Interviewer: The target is a thioredoxin-dependent peroxiredoxin from an unclassified Peniophora, possibly just one domain of it.

Target sequence: MPHPLLNKPAPTITCPNADGEDFTFTPGASGKPAVVFFVPSVGTYGCSREMCGFRDQLVDGSAFSDKAVDLIGLGPNPVKDIKTWVTDNNINYTVLSDEKGEARKAFQCGKGLMGLSEGRISFVIDNKGIVRDVMDSVINYNGHVKFALKTIEKLNGESKPVAEATPTTTAPPAEPTPSS

Starting minibinder: PSAEAIEDMLGYLYDFFEQQAAEIKKMDPRRRRRRRRRLRRALRRFLRRHPELRPYESRFIRKYLN

Predicted structure:
Amino acid sequence: MPHPLLNKPAPTITCPNADGEDFTFTPGASGKPAVVFFVPSVGTYGCSREMCGFRDQLVDGSAFSDKAVDLIGLGPNPVKDIKTWVTDNNINYTVLSDEKGEARKAFQCGKGLMGLSEGRISFVIDNKGIVRDVMDSVINYNGHVKFALKTIEKLNGESKPVAEATPTTTAPPAEPTPSS
Amino acid sequence: PSAEAIEDMLGYLYDFFEQQAAEIKKMDPRRRRRRRRRLRRALRRFLRRHPELRPYESRFIRKYLN
């Protein structure tokens, strides 16, 4: 079954950032696509591989740069745990504390496969704030970065005036006259 | 399934059980036994869906559930 938010506006998020300050994020408001990803618990093995993978892909001048994409990570951990972890790992994007679960509820995030932990879900949201794709997989933690990159690349191809049969064909204004 | 997929699943299980172990340390012995029974059932249900991980079952039981 598709995720309930697929092809619908993404909710606005208000959660504390790593410095304990309320951070409000409205996907699409910047005019850039957004990747919003939820991890079961910041600082665990799988979550660390995923989050460091996102860090490593956020490269200046790439399609996945700060100037090209808004990247927001969320975990259920208290602010102090998130601050410690992001500092220790030189995380170069915003990670928010969803300790109260309000962002997970708004994004209708499911639980983990065991039903006893939070889920791992990534949302790719276009520059108009519409959820364009969702990956929900607690197991495939390495796949979320690949998923985000691939989907952003697809959206970027849609934004460009690239058409197979471009209407700017300067196809002769009429079929060529039979003159040489 | 690929070796990468198996590694991902093992990483998930280790993360999950480490979190559960931390919670269990805060419980009295009766609650610990009840939680471990629930976890054992959850692990078996998970392994029915992921039979490639069955060789690892005893490792998780021994480390986290005994």

Designer: Every structure and every change in binding here is a prediction, not a measurement.

Interviewer: The first step makes E4L, D8S, M9T and F16H in the binder's first helix. What happens?

Designer: The variant scores below the starting design, which remains the baseline. Neither settles into a reliable position on the target, so there are no contacts to explain the difference.

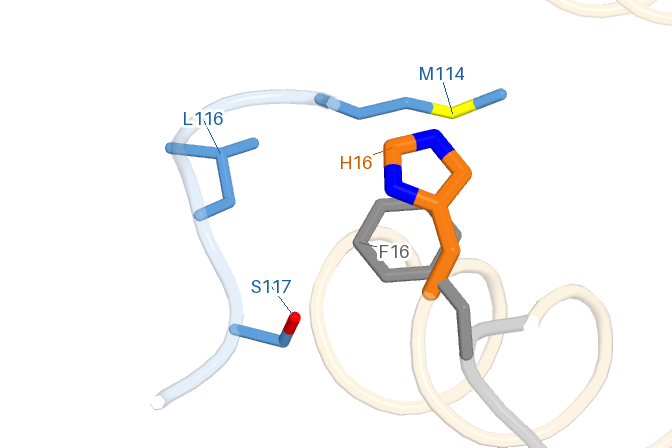
Binder substitution F16H near target M114, L116 and S117, with the old side chain gray, the new one orange and target residues blue. Dashes in these pictures mark polar contacts in a single prediction; the text counts only contacts that most of the models share.

Interviewer: What about D8L, E18Q and Q19A in that helix, with D28S in a loop?

Designer: This is a better predicted binder, and all four substitutions enter the baseline. A defined pose now appears. Binder L8 rests against target Y141 and N142, while binder Q18 lies against target T44 and hydrogen-bonds to the backbone of Y45. Binder A19 only grazes target S41 and T44, and S28 makes no lasting contact. Trading acidic side chains for a leucine and a neutral amide may suit these surfaces, but no single substitution can take the credit.

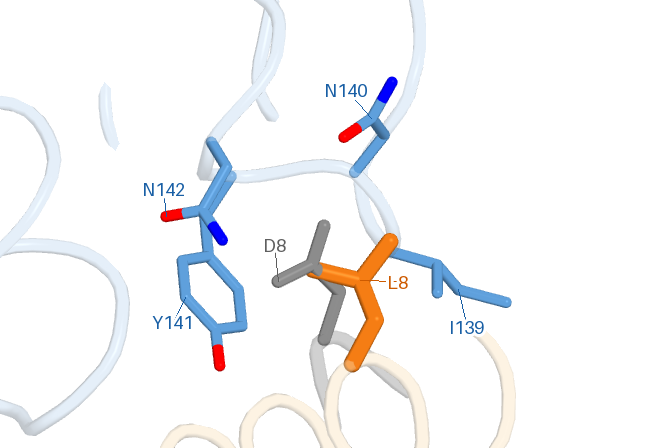
Binder substitution D8L beside target I139, N140, Y141 and N142.

Interviewer: Next come G11H, L13E and D15F in the first helix, and A42I in the second.

Designer: The modelled interaction gets much weaker, and the pose becomes uncertain. In the baseline, binder D15 hydrogen-bonds to target T44 and the backbone of Y45, G46 and C47, and forms a salt bridge with R120. Phenylalanine can do none of that, which makes it a likely culprit. The others could contribute too: binder G11 sits near target Y45 and Y141, where histidine may not fit, while binder L13 brushes target M114 and binder A42 leans on it.

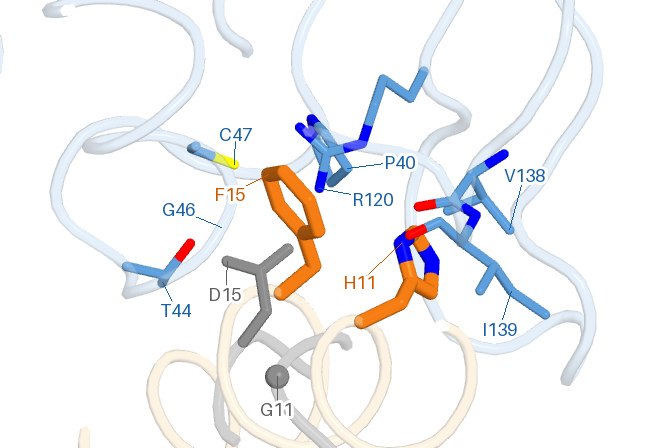
Binder substitutions D15F and G11H, laid onto the earlier design's pose, near target T44, G46, C47, R120, V138 and I139.

Interviewer: How does F46M, in the second helix, do alone?

Designer: It is predicted to be very harmful. Binder F46 nestles against target M114 and I139, whereas the methionine variant has no dependable placement. Both side chains are hydrophobic, so I infer that this patch prefers a broad, rigid ring to a flexible chain.

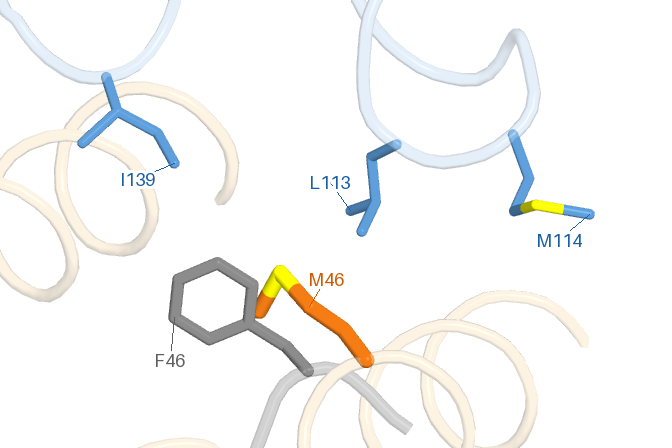
Binder substitution F46M among target L113, M114 and I139.

Interviewer: And L8F, F16T, R38I and A42V together?

Designer: They give a poorer predicted binder, so the baseline stays. All four original residues touch the target: binder L8 meets target Y141 and N142, binder F16 meets target M114, L116 and S117, binder R38 meets target L116, and binder A42 meets target M114. Reshaping so much at once may spoil the fit, but the variant's pose is too uncertain to show where.

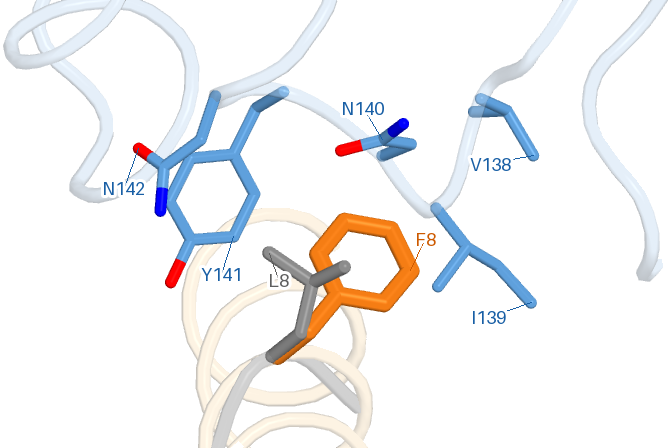
Binder substitution L8F, laid onto the earlier design's pose, near target V138, I139, N140, Y141 and N142.

Interviewer: What does F16Y do by itself?

Designer: It scores far below the baseline. The binder's phenylalanine lies along target M114, L116 and S117, and with tyrosine no clear pose survives. The only addition is a hydroxyl, so perhaps there is no room for a longer side chain, or a polar tip is unwelcome against this largely hydrophobic loop.

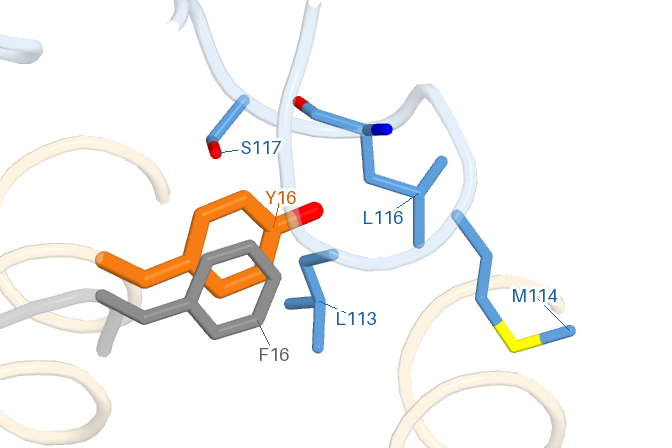
Binder substitution F16Y beside target L113, M114, L116 and S117.

Interviewer: One helical turn along, what about Q20Y?

Designer: The modelled interaction gets weaker, and the substitution is dropped. Binder Q20 hydrogen-bonds to the backbone of target L116, while the tyrosine variant cannot be placed reliably. A bulky ring probably cannot present its polar group where the amide does.

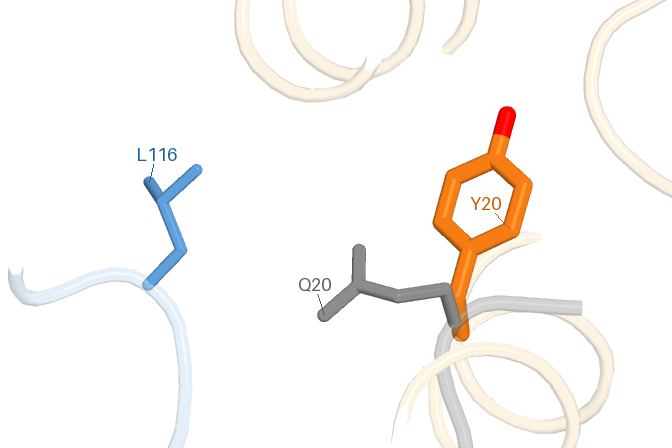
Binder substitution Q20Y next to target L116.

Interviewer: And its neighbor, with A19P?

Designer: That is a much poorer predicted binder, with no trustworthy pose. Binder A19 has only glancing contact with target S41 and T44, so losing that hardly explains it. More likely, proline, which lacks a backbone amide hydrogen, distorts the helix carrying binder D15, Q18 and Q20.

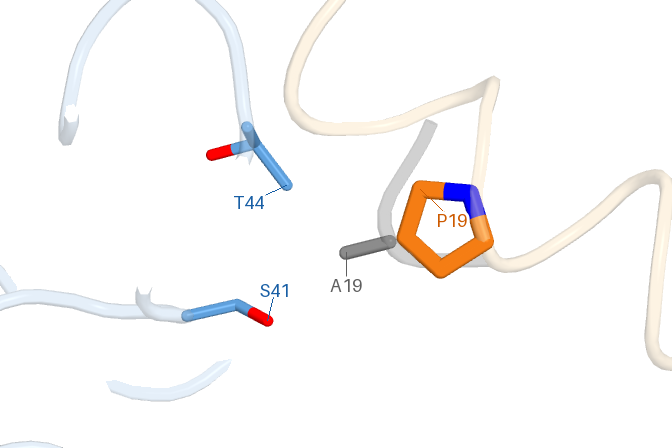
Binder substitution A19P near target S41 and T44.

Interviewer: The next step combines L8V, Y14M, D15E and Q18W.

Designer: The combination is predicted to be very harmful, and the binder loses its defined position. Glutamate keeps the charge of binder D15 but is longer, so it may overshoot the site formed by target T44 through C47 and R120. Tryptophan removes the amide that binder Q18 offers the backbone of target Y45. Valine may fall short of target Y141 and N142, and the light touch of binder Y14 on target Y45 changes too. I cannot separate these effects.

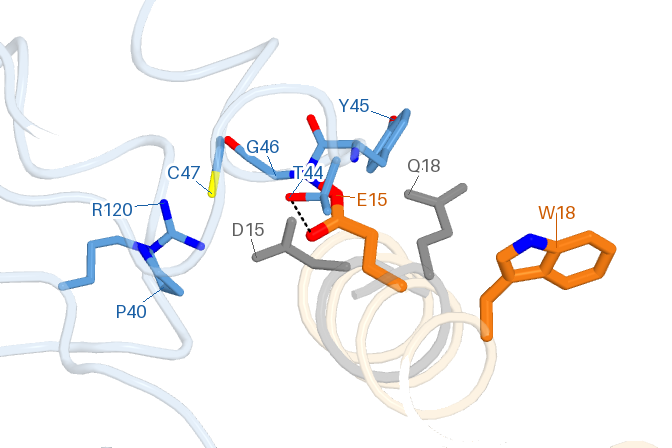
Binder substitutions D15E and Q18W near target P40, T44, Y45, G46, C47 and R120.

Interviewer: Back at position 20, how does Q20N fare?

Designer: The modelled interaction gets much stronger, and this becomes the baseline. Binder N20 keeps the hydrogen bond to the backbone of target L116, using a side chain one carbon shorter. Elsewhere, binder Y12 gains a hydrogen bond to target S117. My inference is that the shorter amide lets the helix settle better against this loop, which also fits the setback with tyrosine at position 20.

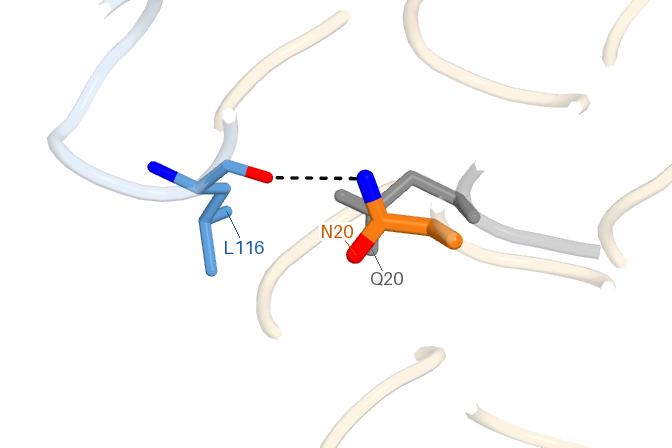
Binder substitution Q20N next to target L116.

Interviewer: What happens with Q18H?

Designer: It scores far below the new baseline. Binder Q18 rests on target T44 and hydrogen-bonds to the backbone of Y45, but with histidine the pose is unresolved. Histidine can form hydrogen bonds too, so its stiffer ring may simply lack the right reach or angle.

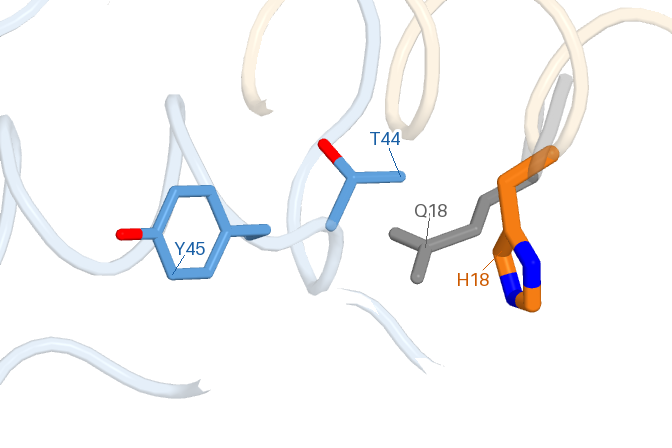
Binder substitution Q18H beside target T44 and Y45.

Interviewer: And F16V?

Designer: Valine is predicted to be helpful, and it is carried forward. In the current baseline, binder F16 touches target L113, L116 and S117, and V16 keeps the two leucines. Its neighbors rearrange: binder Y12 gives up its packing and backbone hydrogen bond with target L113 and now lies against S117, while binder L39 reaches target L116. A compact hydrophobic residue seems to let both helices fit around this loop. That agrees with the tyrosine result, and the earlier histidine and threonine are more polar, though neither appears alone.

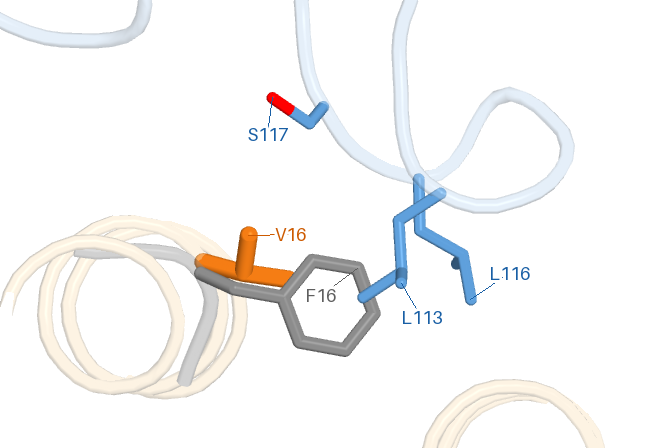
Binder substitution F16V beside target L113, L116 and S117.

Interviewer: What does Y14L do?

Designer: It is predicted to be harmless but brings no clear gain, so the baseline keeps tyrosine. Binder Y14 now leans on target Y45, and leucine does the same. Nonpolar contact appears to be enough here, without a ring or hydroxyl.

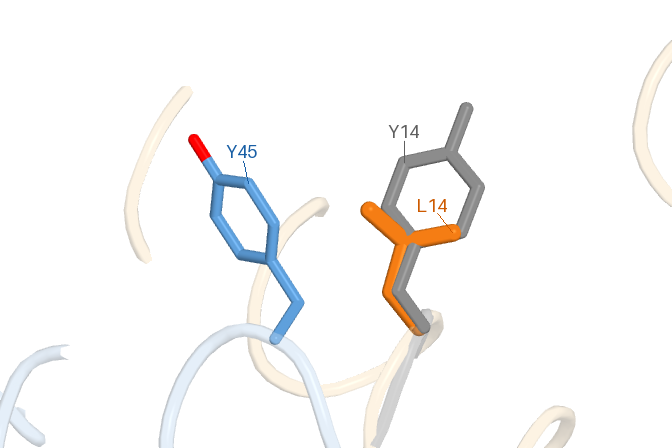
Binder substitution Y14L against target Y45.

Interviewer: And R45A in the binder's second helix?

Designer: It scores about level with the baseline, which keeps arginine. Binder R45 lies against target M114, and alanine scarcely reaches it. That contact, and the positive charge, apparently contribute little.

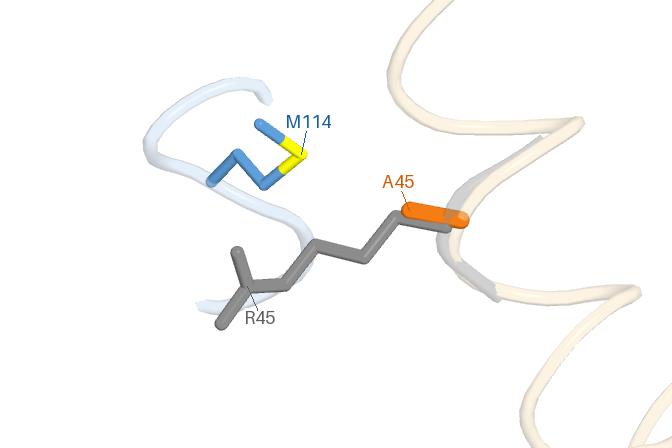
Binder substitution R45A near target M114.

Interviewer: What about D15P?

Designer: It makes a far poorer predicted binder, without a reliable pose. Proline removes the carboxylate with which binder D15 engages target T44, the backbone of Y45, G46 and C47, and R120. It may also bend the helix, so the loss cannot be assigned to the missing bonds alone.

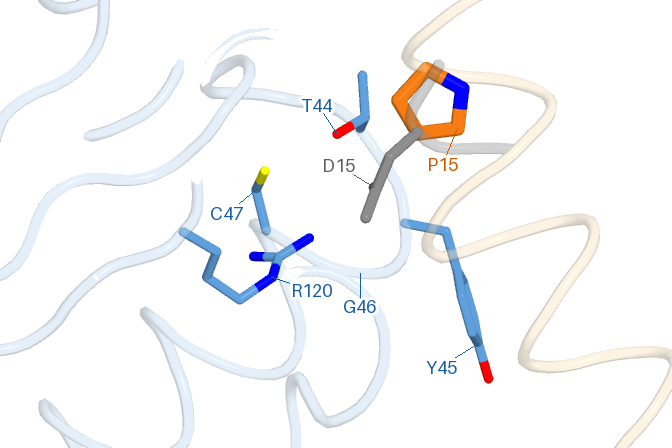
Binder substitution D15P near target T44, Y45, G46, C47 and R120.

Interviewer: Which design comes out best overall?

Designer: The one carrying D8L, F16V, E18Q, Q19A, Q20N and D28S. It is a far better predicted binder than the start, with a confidently modelled interface.

Its sequence is: PSAEAIELMLGYLYDVFQANAAEIKKMSPRRRRRRRRRLRRALRRFLRRHPELRPYESRFIRKYLN

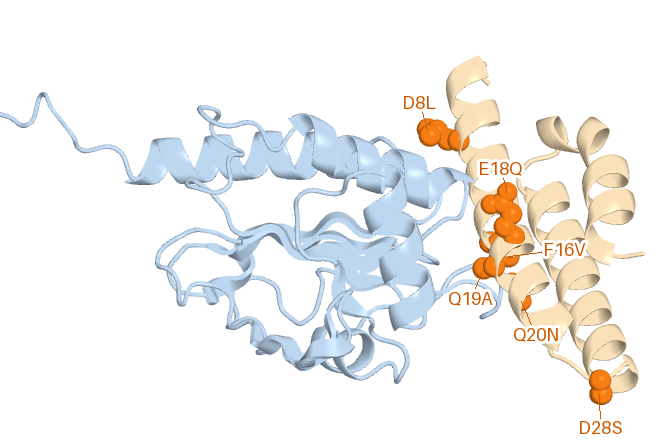
The final complex, with the target pale blue, the binder pale orange and side chains that differ from the start shown as orange spheres.

Interviewer: So what does this target want from a binder?

Designer: The predictions favor a polar anchor with closely fitted hydrophobic contacts nearby. The anchor is aspartate at binder position 15, facing target T44 through C47 and R120, supported by glutamine at 18 reaching the backbone of target Y45. At binder position 20, they favor the short amide of asparagine for the backbone of target L116.

Against target L113 and L116, they favor a compact hydrophobe such as valine at binder position 16, and against target L113 and I139, phenylalanine at binder position 46. Binder L8 covers target N140 through N142, though its value is never isolated. Binder Y12, bonded to target S117, and binder R38 and L39, resting on target L116, also line the interface, but their side-chain preferences remain open. Binder positions 14 and 45 tolerate leucine and alanine, respectively.

The predictions argue against proline at binder positions 15 and 19, tyrosine at 16 or 20, histidine at 18 and methionine at 46. Every variant that replaces binder D15 is also a much poorer predicted binder, so that aspartate is best left in place.